Designing a minibinder against dynein light chain

The target was dynein light chain from Panagrolaimus davidi.

Target sequence: MPKLYKLSEVRDGANAMSNGAKTQMSGEKFESAVRIIFEAIKIHSYPEEREWLEMCSRIRNEMKKLYPGSWHCIAYETKFYSIVESTSGDYMTVKLDDLYIELFRSH

Starting binder sequence: ENRIYADLDAKVEIDGDNVYIIVPDLDAARILEKLLYFLKVPVKGVVKRGGKPAVVVDASKEVREKLKRIVPPN

The predicted pose of the binder on its target:
């Protein structure tokens, strides 16, 4: 069974610097993204194994419902540099042990 | 092994020896190129298709298997 995380742990992971990058969302948008990521991990990690692509798709789709635009989600376990550079304030990076999630809206 | 998955709102069109991975904008295309590099999928180029950028890769079985990490199943 893949590890699950509390909402507070997801929020803490989103506030941490990860691979040289830092979340640029704030306020209500930040909290909504944290909640969406929390629920997506919960939905797509139970009971057997993590459904990685489905998790990414849920995060993207739920964000789009609240904030229209082109949202994208990347999830990985391998340590490497952040894939996303230079965003316009619609960027979140979350580190949860060895799970990394990057979420952003393109211009 | 690199475990990386992404939903970039991509659509796939196969035409001859090429797979066209169509994304909403150039930011997504730039990210897709980086992902394909990490998956060891050579990029043939980036073209415009249906008014959107499309990253072009080989239509081989090996490449299509790797693309399952970044294109949701139908």
């Amino acid at each position: 069974m893949p590890k699950l995380y509390k909402l507070s742990e997801v929020r803490d992971g989103a506030n941490a610097m990860s691979n040289g990058a830092k979340t640029q969302m704030s306020g209500e948008k930040f909290e909504s993204a944290v909640r969406i990521i929390f629920e997506a991990i919960k939905i797509h990690s139970y009971p057997e194994e993590r459904e990685w692509l489905e998790m990414c798709s849920r995060i993207r789709n739920e964000m789009k419902k609240l904030y229209p635009g082109s949202w994208h989600c990347i999830a990985y376990e391998t340590k490497f540099y952040s894939i996303v550079e230079s965003t316009s304030g619609d960027y979140m990076t979350v580190k949860l042990d060895d799970l990394y999630i990057e979420l952003f809206r393109s211009h | 092994e690199n475990r990386i998955y992404a939903d970039l709102d991509a659509k796939v069109e196969i035409d001859g020896d090429n797979v066209y991975i169509i994304v909403p904008d150039l930011d997504a295309a730039r990210i897709l190129e980086k992902l394909l590099y990490f998956l060891k999928v050579p990029v043939k180029g980036v073209v415009k298709r249906g008014g959107k950028p499309a990253v072009v890769v080989d239509a081989s079985k090996e490449v299509r298997e790797k693309l399952k990490r970044i294109v949701p199943p139908n």

Every statement about binding here rests on an assessment of predicted interfaces, so the structures and the outcomes are both computed rather than measured.

The first round changed the binder's Leu8 to Arg, and the variant was predicted to bind far worse than the starting design, which served as the template. Leu8, in a loop just after the first strand, had rested against the target's His72 and hydrogen-bonded to it through its own backbone. With arginine, the model could not place the binder reliably. A long, charged side chain probably suited this spot poorly.

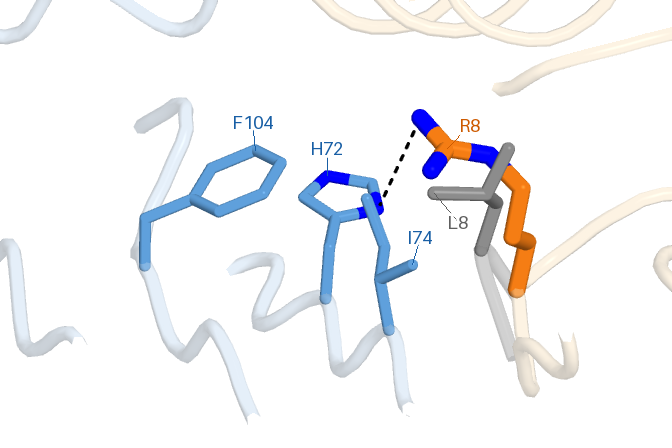
Leu8 to Arg, with the old side chain in gray, the new one in orange, and target residues His72, Ile74 and Phe104 in blue. The close-ups each come from a single predicted structure, whose polar contacts are dashed; the text counts only contacts that most of the models share.

Changing Pro73 to Ala left predicted binding about the same, and the template was kept. This loop proline near the binder's C terminus had only grazed the target's Leu53, and alanine made no consistent contact. There was apparently little to lose.

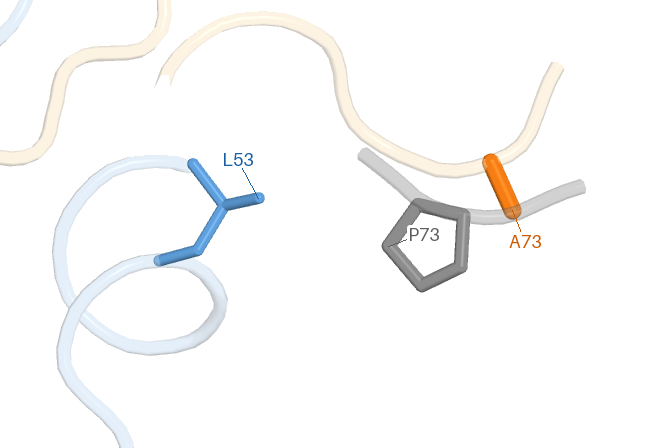
Pro73 to Ala, near the target's Leu53.

Next came Tyr5 to His, which scored below the template. Tyr5, in the first strand, had laid its ring against Trp52 and Leu53 on a target helix while its backbone paired with the target's Ala75. The variant had no dependable bound arrangement. Histidine is aromatic but smaller and more polar, so it likely covered those hydrophobic side chains less well.

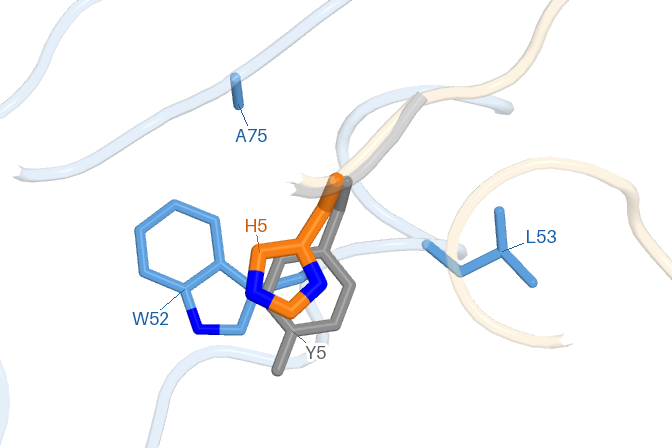
Tyr5 to His, with target residues Trp52, Leu53 and Ala75.

With Glu1 to Phe, the model rated binding about as likely as before. The N-terminal glutamate had no lasting contact, whereas phenylalanine leaned on the target's Thr78, and the binder's Arg3 came to rest against the target's Glu77. Contacts at a chain end may be too loose to add much, and the change was not adopted.

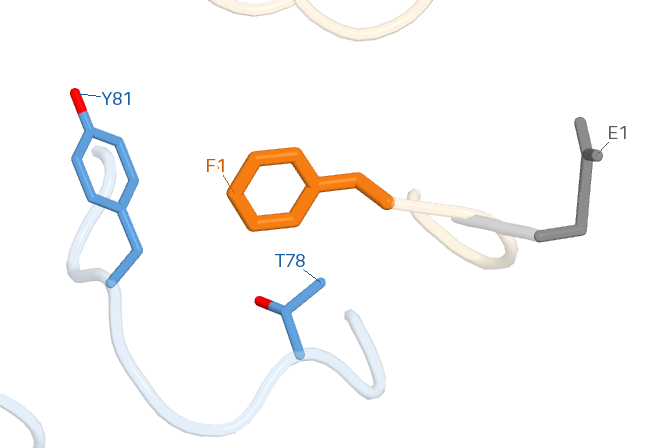
Leaving the target's Thr78 and Tyr81 in view, Glu1 to Phe is shown with the old binder laid onto the new pose.

Leu8 to Asn gave a design that was less likely to bind, by the model. No trustworthy complex emerged to show whether leucine's contacts with the target's His72 had any replacement. Asparagine is close to leucine in size but polar, so together with the arginine result this suggested a preference for a nonpolar side chain.

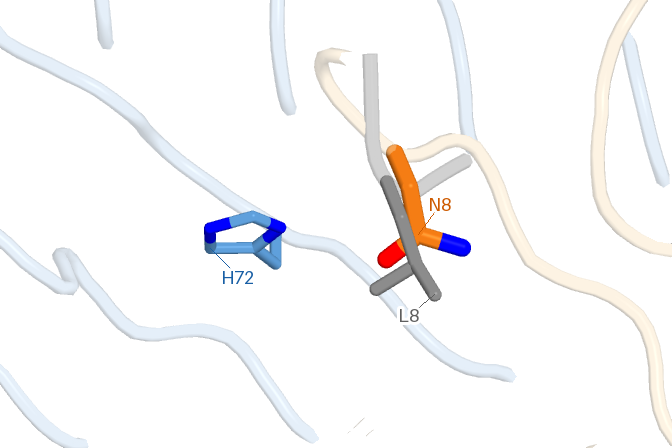
Leu8 to Asn, beside the target's His72.

The change from Ile4 to Asn scored far below the template. In the first strand, Ile4 had nestled against the target's Ile74, Tyr76 and Phe80, and without it the binder's placement became uncertain. Burying an amide in such a hydrophobic patch means giving up hydrogen bonds to water with little in return, which could explain the drop.

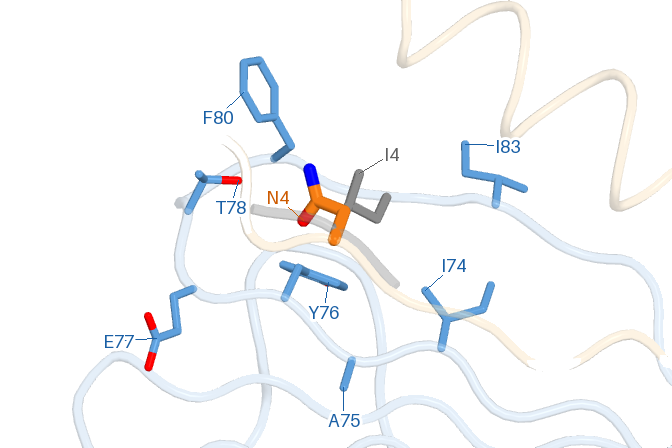
Ile4 to Asn, among target residues including Ile74, Tyr76, Phe80 and Ile83.

Phe38 to Tyr made no real difference to predicted binding. From the first helix, Phe38 had touched the target's Phe80, and tyrosine kept that contact while also reaching Tyr81. Either aromatic ring seemed to serve, and the template retained phenylalanine.

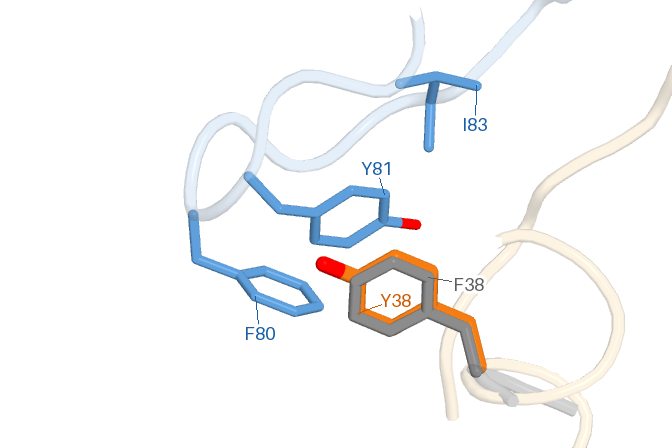
Phe38 to Tyr, with the target's Phe80, Tyr81 and Ile83.

The next round combined Tyr5 to Pro with Lys34 to Arg, and the pair was predicted to bind much worse. Tyr5 had supplied its ring contacts and strand pairing, while Lys34, in the first helix, had lain against the target's Ile83 and hydrogen-bonded to its backbone. The model found no convincing complex. Proline lacks both an aromatic ring and a backbone NH for strand pairing, making it the likelier cause, although the changes were not tested separately.

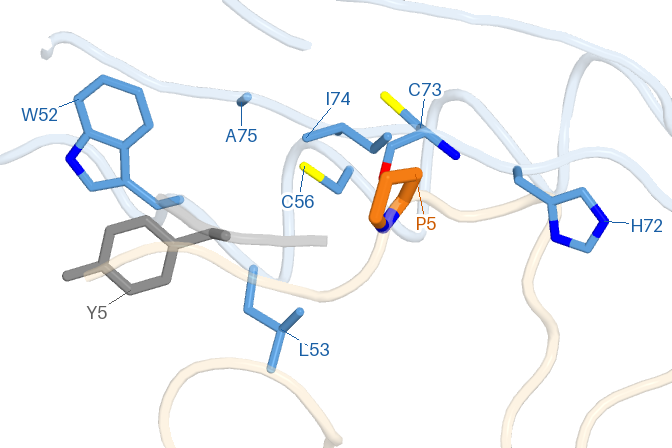
Tyr5 to Pro, with the variant laid onto the earlier design's pose near target residues Trp52, Leu53 and Ala75.

Leu8 to Ile together with Asp9 to Asn scored above the template and replaced it. Ile8 preserved leucine's packing and backbone hydrogen bond with the target's His72. In the same loop, Asp9 had formed a salt bridge with the target's Arg60. Asn9 instead hydrogen-bonded to Arg60, His72 and the backbone of Trp71, and lay against both Arg60 and His72. The binder's Ile4 also picked up the target's Ile83. The gain might have come from the differently branched nonpolar side chain or from the new hydrogen bonds, and this round could not distinguish them.

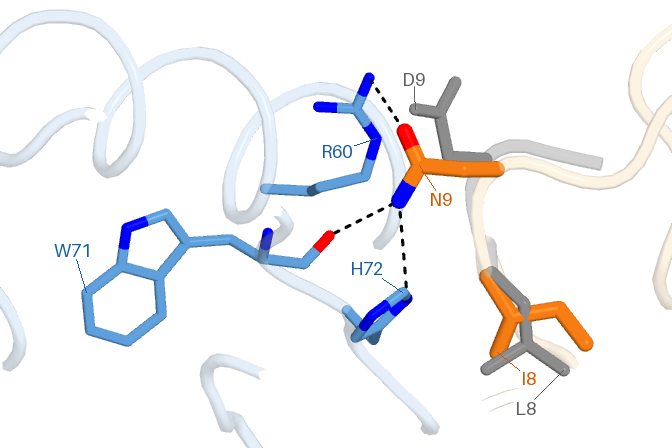
Leu8 to Ile and Asp9 to Asn, with the target's Arg60, Trp71 and His72.

On this template, Tyr5 to Arg was far less likely to bind, by the model. Where tyrosine had covered the target's Trp52 and Leu53, the variant offered no reliable structure to inspect. Arginine can stack on tryptophan, but its flexible, charged side chain was apparently a poor substitute for the ring.

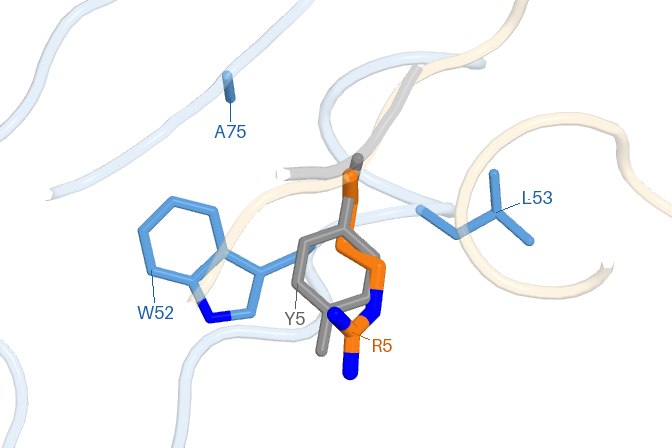
Tyr5 to Arg, near the target's Trp52, Leu53 and Ala75.

Predicted binding was also much worse with Tyr5 to Ser, and the binder's position was again unresolved. Serine has a hydroxyl, as tyrosine does, but is probably too short to cover the target's Trp52 and Leu53.

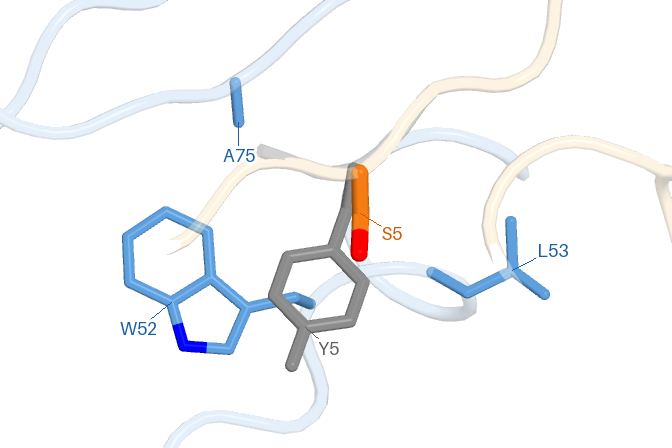
Tyr5 to Ser, alongside target residues Trp52, Leu53 and Ala75.

Tyr5 to Asn scored far below the template, with no credible complex. Asparagine could in principle keep the backbone pairing with the target's Ala75, so the loss pointed to the side chain. The replacements at this position all fitted a need for a broad, largely hydrophobic ring, and histidine, the only aromatic one, had cost the least.

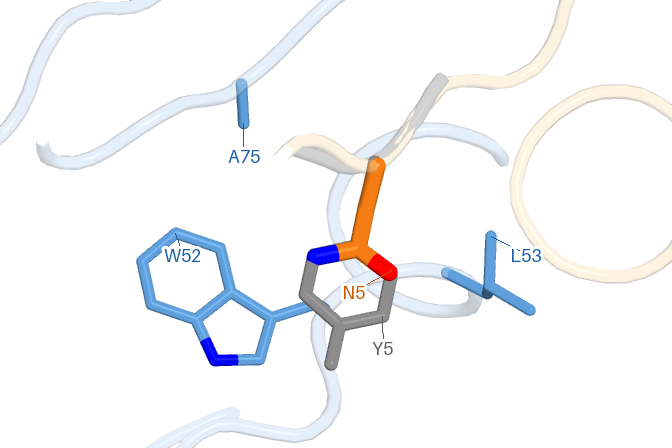
Tyr5 to Asn, with the target's Trp52, Leu53 and Ala75.

Pairing Ile4 to Leu with Ala6 to Phe produced a design predicted to bind far worse. Both strand residues had touched the target's Ile74, with Ile4 also meeting Tyr76 and Ile83. The variant could not be positioned with confidence. Phenylalanine may have crowded a space that fitted alanine, or leucine may have lacked the shape and strand preference of isoleucine. Neither change could be blamed alone.

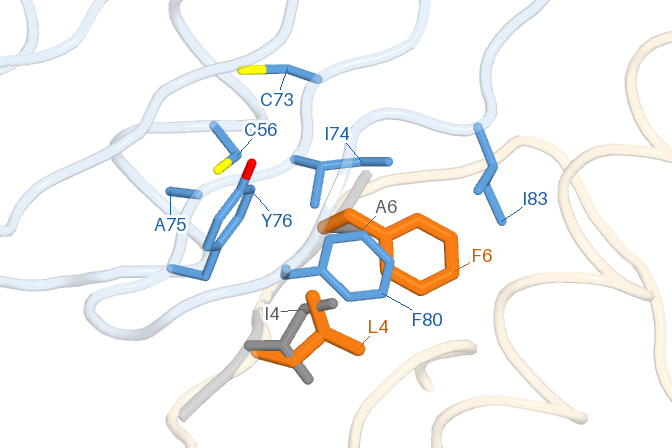
Ile4 to Leu and Ala6 to Phe, among target residues including Ile74, Tyr76 and Ile83.

Ala28 to Val was predicted to bind better and became the template. From the first helix, alanine had only just reached the target's His72, whereas valine sat against it. The binder's Pro72 also regained contact with the target's Leu53. The two extra methyl groups plausibly filled a small gap beside the histidine ring.

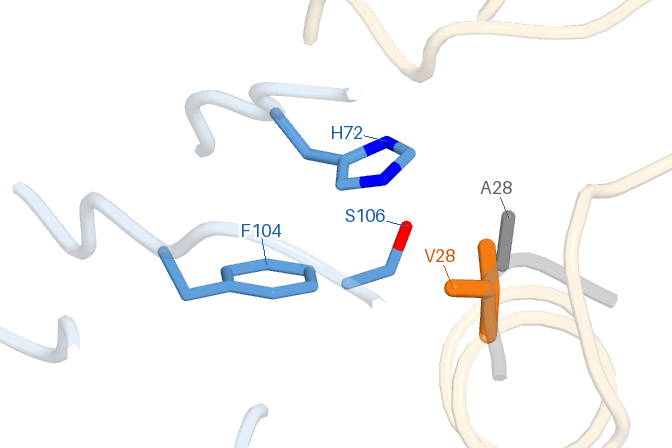
Ala28 to Val, with target residues His72, Phe104 and Ser106.

Changing Asn9 to Asp, the starting residue, made binding more likely by the model, and this design was carried forward. In the template, Asn9 had by then been modelled with a hydrogen bond to the target's Ser70 and another from its own backbone to His72. Aspartate kept both and restored the packing and salt bridge with Arg60, so its negative charge was the probable advantage. Elsewhere, the binder's Asp25 gained a hydrogen bond to the target's Ser88, while Asp27 bonded to Ser86 and touched Thr87. The result also suggested that Ile8 had driven the earlier paired gain, though that change was never made alone.

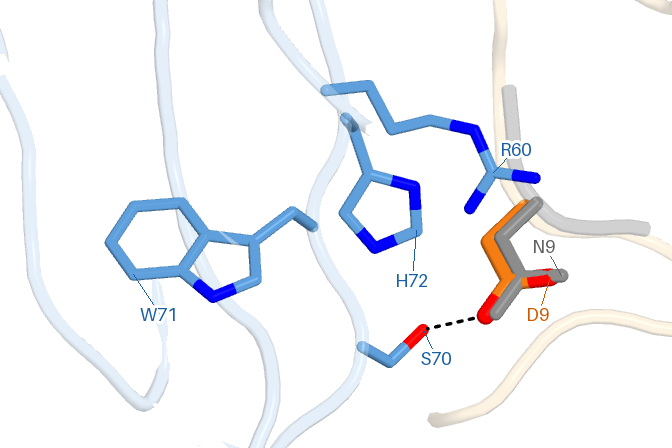
Asn9 to Asp, with the target's Arg60, Ser70, Trp71 and His72.

Asp7 to Phe scored about level with the template and was not kept. In the first strand, Asp7 had lain against the target's Cys56, Ser57 and Arg60, with a hydrogen bond to Ser57, a salt bridge to Arg60 and backbone pairing to Cys73. Phenylalanine retained the packing and pairing but lost the polar side-chain bonds, and the binder's Asp9 no longer rested against Arg60. The ring's larger surface may have offset those losses.

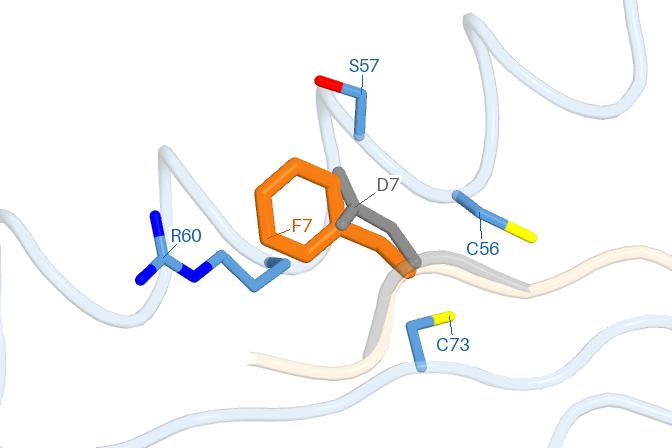
Asp7 to Phe, with target residues Cys56, Ser57, Arg60 and Cys73.

Lys34 to Phe and Leu35 to Ala, made together in the first helix, scored far below the template. Lys34 had touched the target's Ile83, hydrogen-bonded to the backbone of Ser82 and formed a salt bridge with Glu85. Leu35 had rested on the target's Ile74 and Ile83. Neither replacement held a stable contact, and the binder's Asp25 and Asp27 lost their hydrogen bonds to Ser88 and Ser86. The helix seemed to have loosened its hold, though each change's share was unknown.

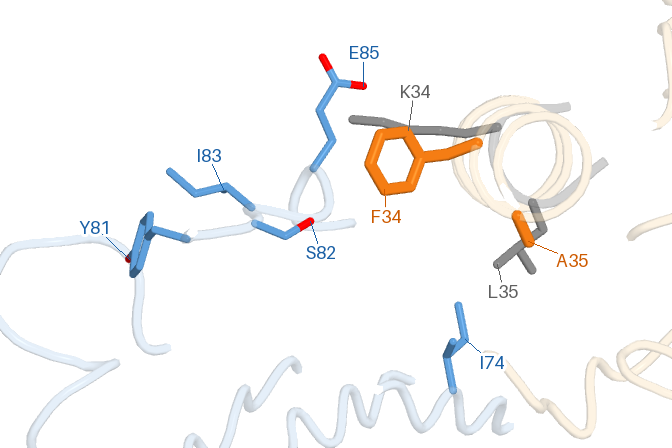
Lys34 to Phe and Leu35 to Ala, near target residues including Ile74, Ser82, Ile83 and Glu85.

With Ala6 to Ile and Asp27 to Ser, the design was much less likely to bind, by the model. Ala6 had sat against the target's Ile74, while Asp27, in the first helix, had contacted Ser86 and Thr87 and hydrogen-bonded to Ser86 and the backbone of Ser88. No reliable complex was predicted. Both enlargements of Ala6 had now accompanied large losses, which hinted at crowding, but each came with another change, and the loss of Asp27's hydrogen bonds could also explain this one.

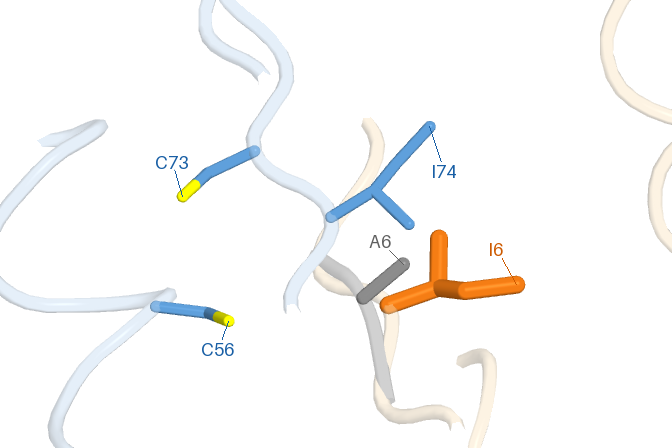
Ala6 to Ile, with the target's Cys56, Cys73 and Ile74.

The best design overall was the template obtained when Asp9 was restored. It differed from the start only by Leu8 to Ile and Ala28 to Val, yet it was predicted to bind far better, with a confidently modelled interface.

Final binder sequence: ENRIYADIDAKVEIDGDNVYIIVPDLDVARILEKLLYFLKVPVKGVVKRGGKPAVVVDASKEVREKLKRIVPPN

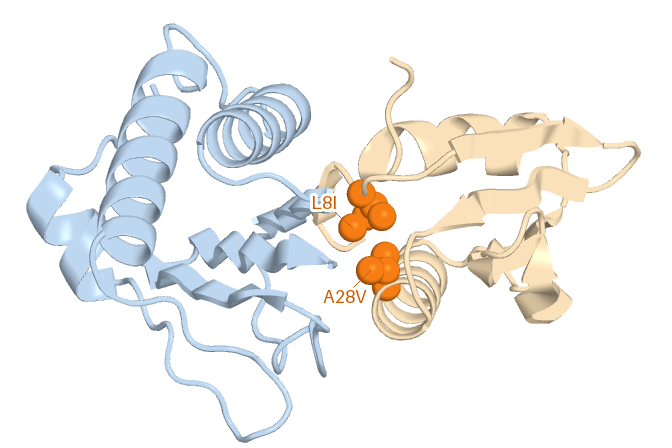
The whole final complex, with the target in pale blue, the binder in pale orange, and the side chains that differ from the start as orange spheres.

For this target, the predictions favored a binder strand whose backbone paired with the target's Cys73, Ala75 and Glu77. That strand did best with hydrophobic Ile4 against the target's Ile74 and Tyr76, aromatic Tyr5 over Trp52 and Leu53, and probably a small residue at position 6. Around the target's His72, the model preferred branched, nonpolar Ile8 and Val28, with an acidic Asp9 nearby to meet Arg60. The binder's helix appeared to benefit from Asp27 at the target's Ser86 to Ser88 loop, Lys34 beside Glu85, and Leu35 against Ile74 and Ile83, although these were tested only in paired changes. Binder positions 1, 7, 38 and 73 tolerated the substitutions tried. The predictions argued against polar or charged replacements at binder positions 4, 5 and 8 and, more tentatively, against proline in the pairing strand or bulk at position 6.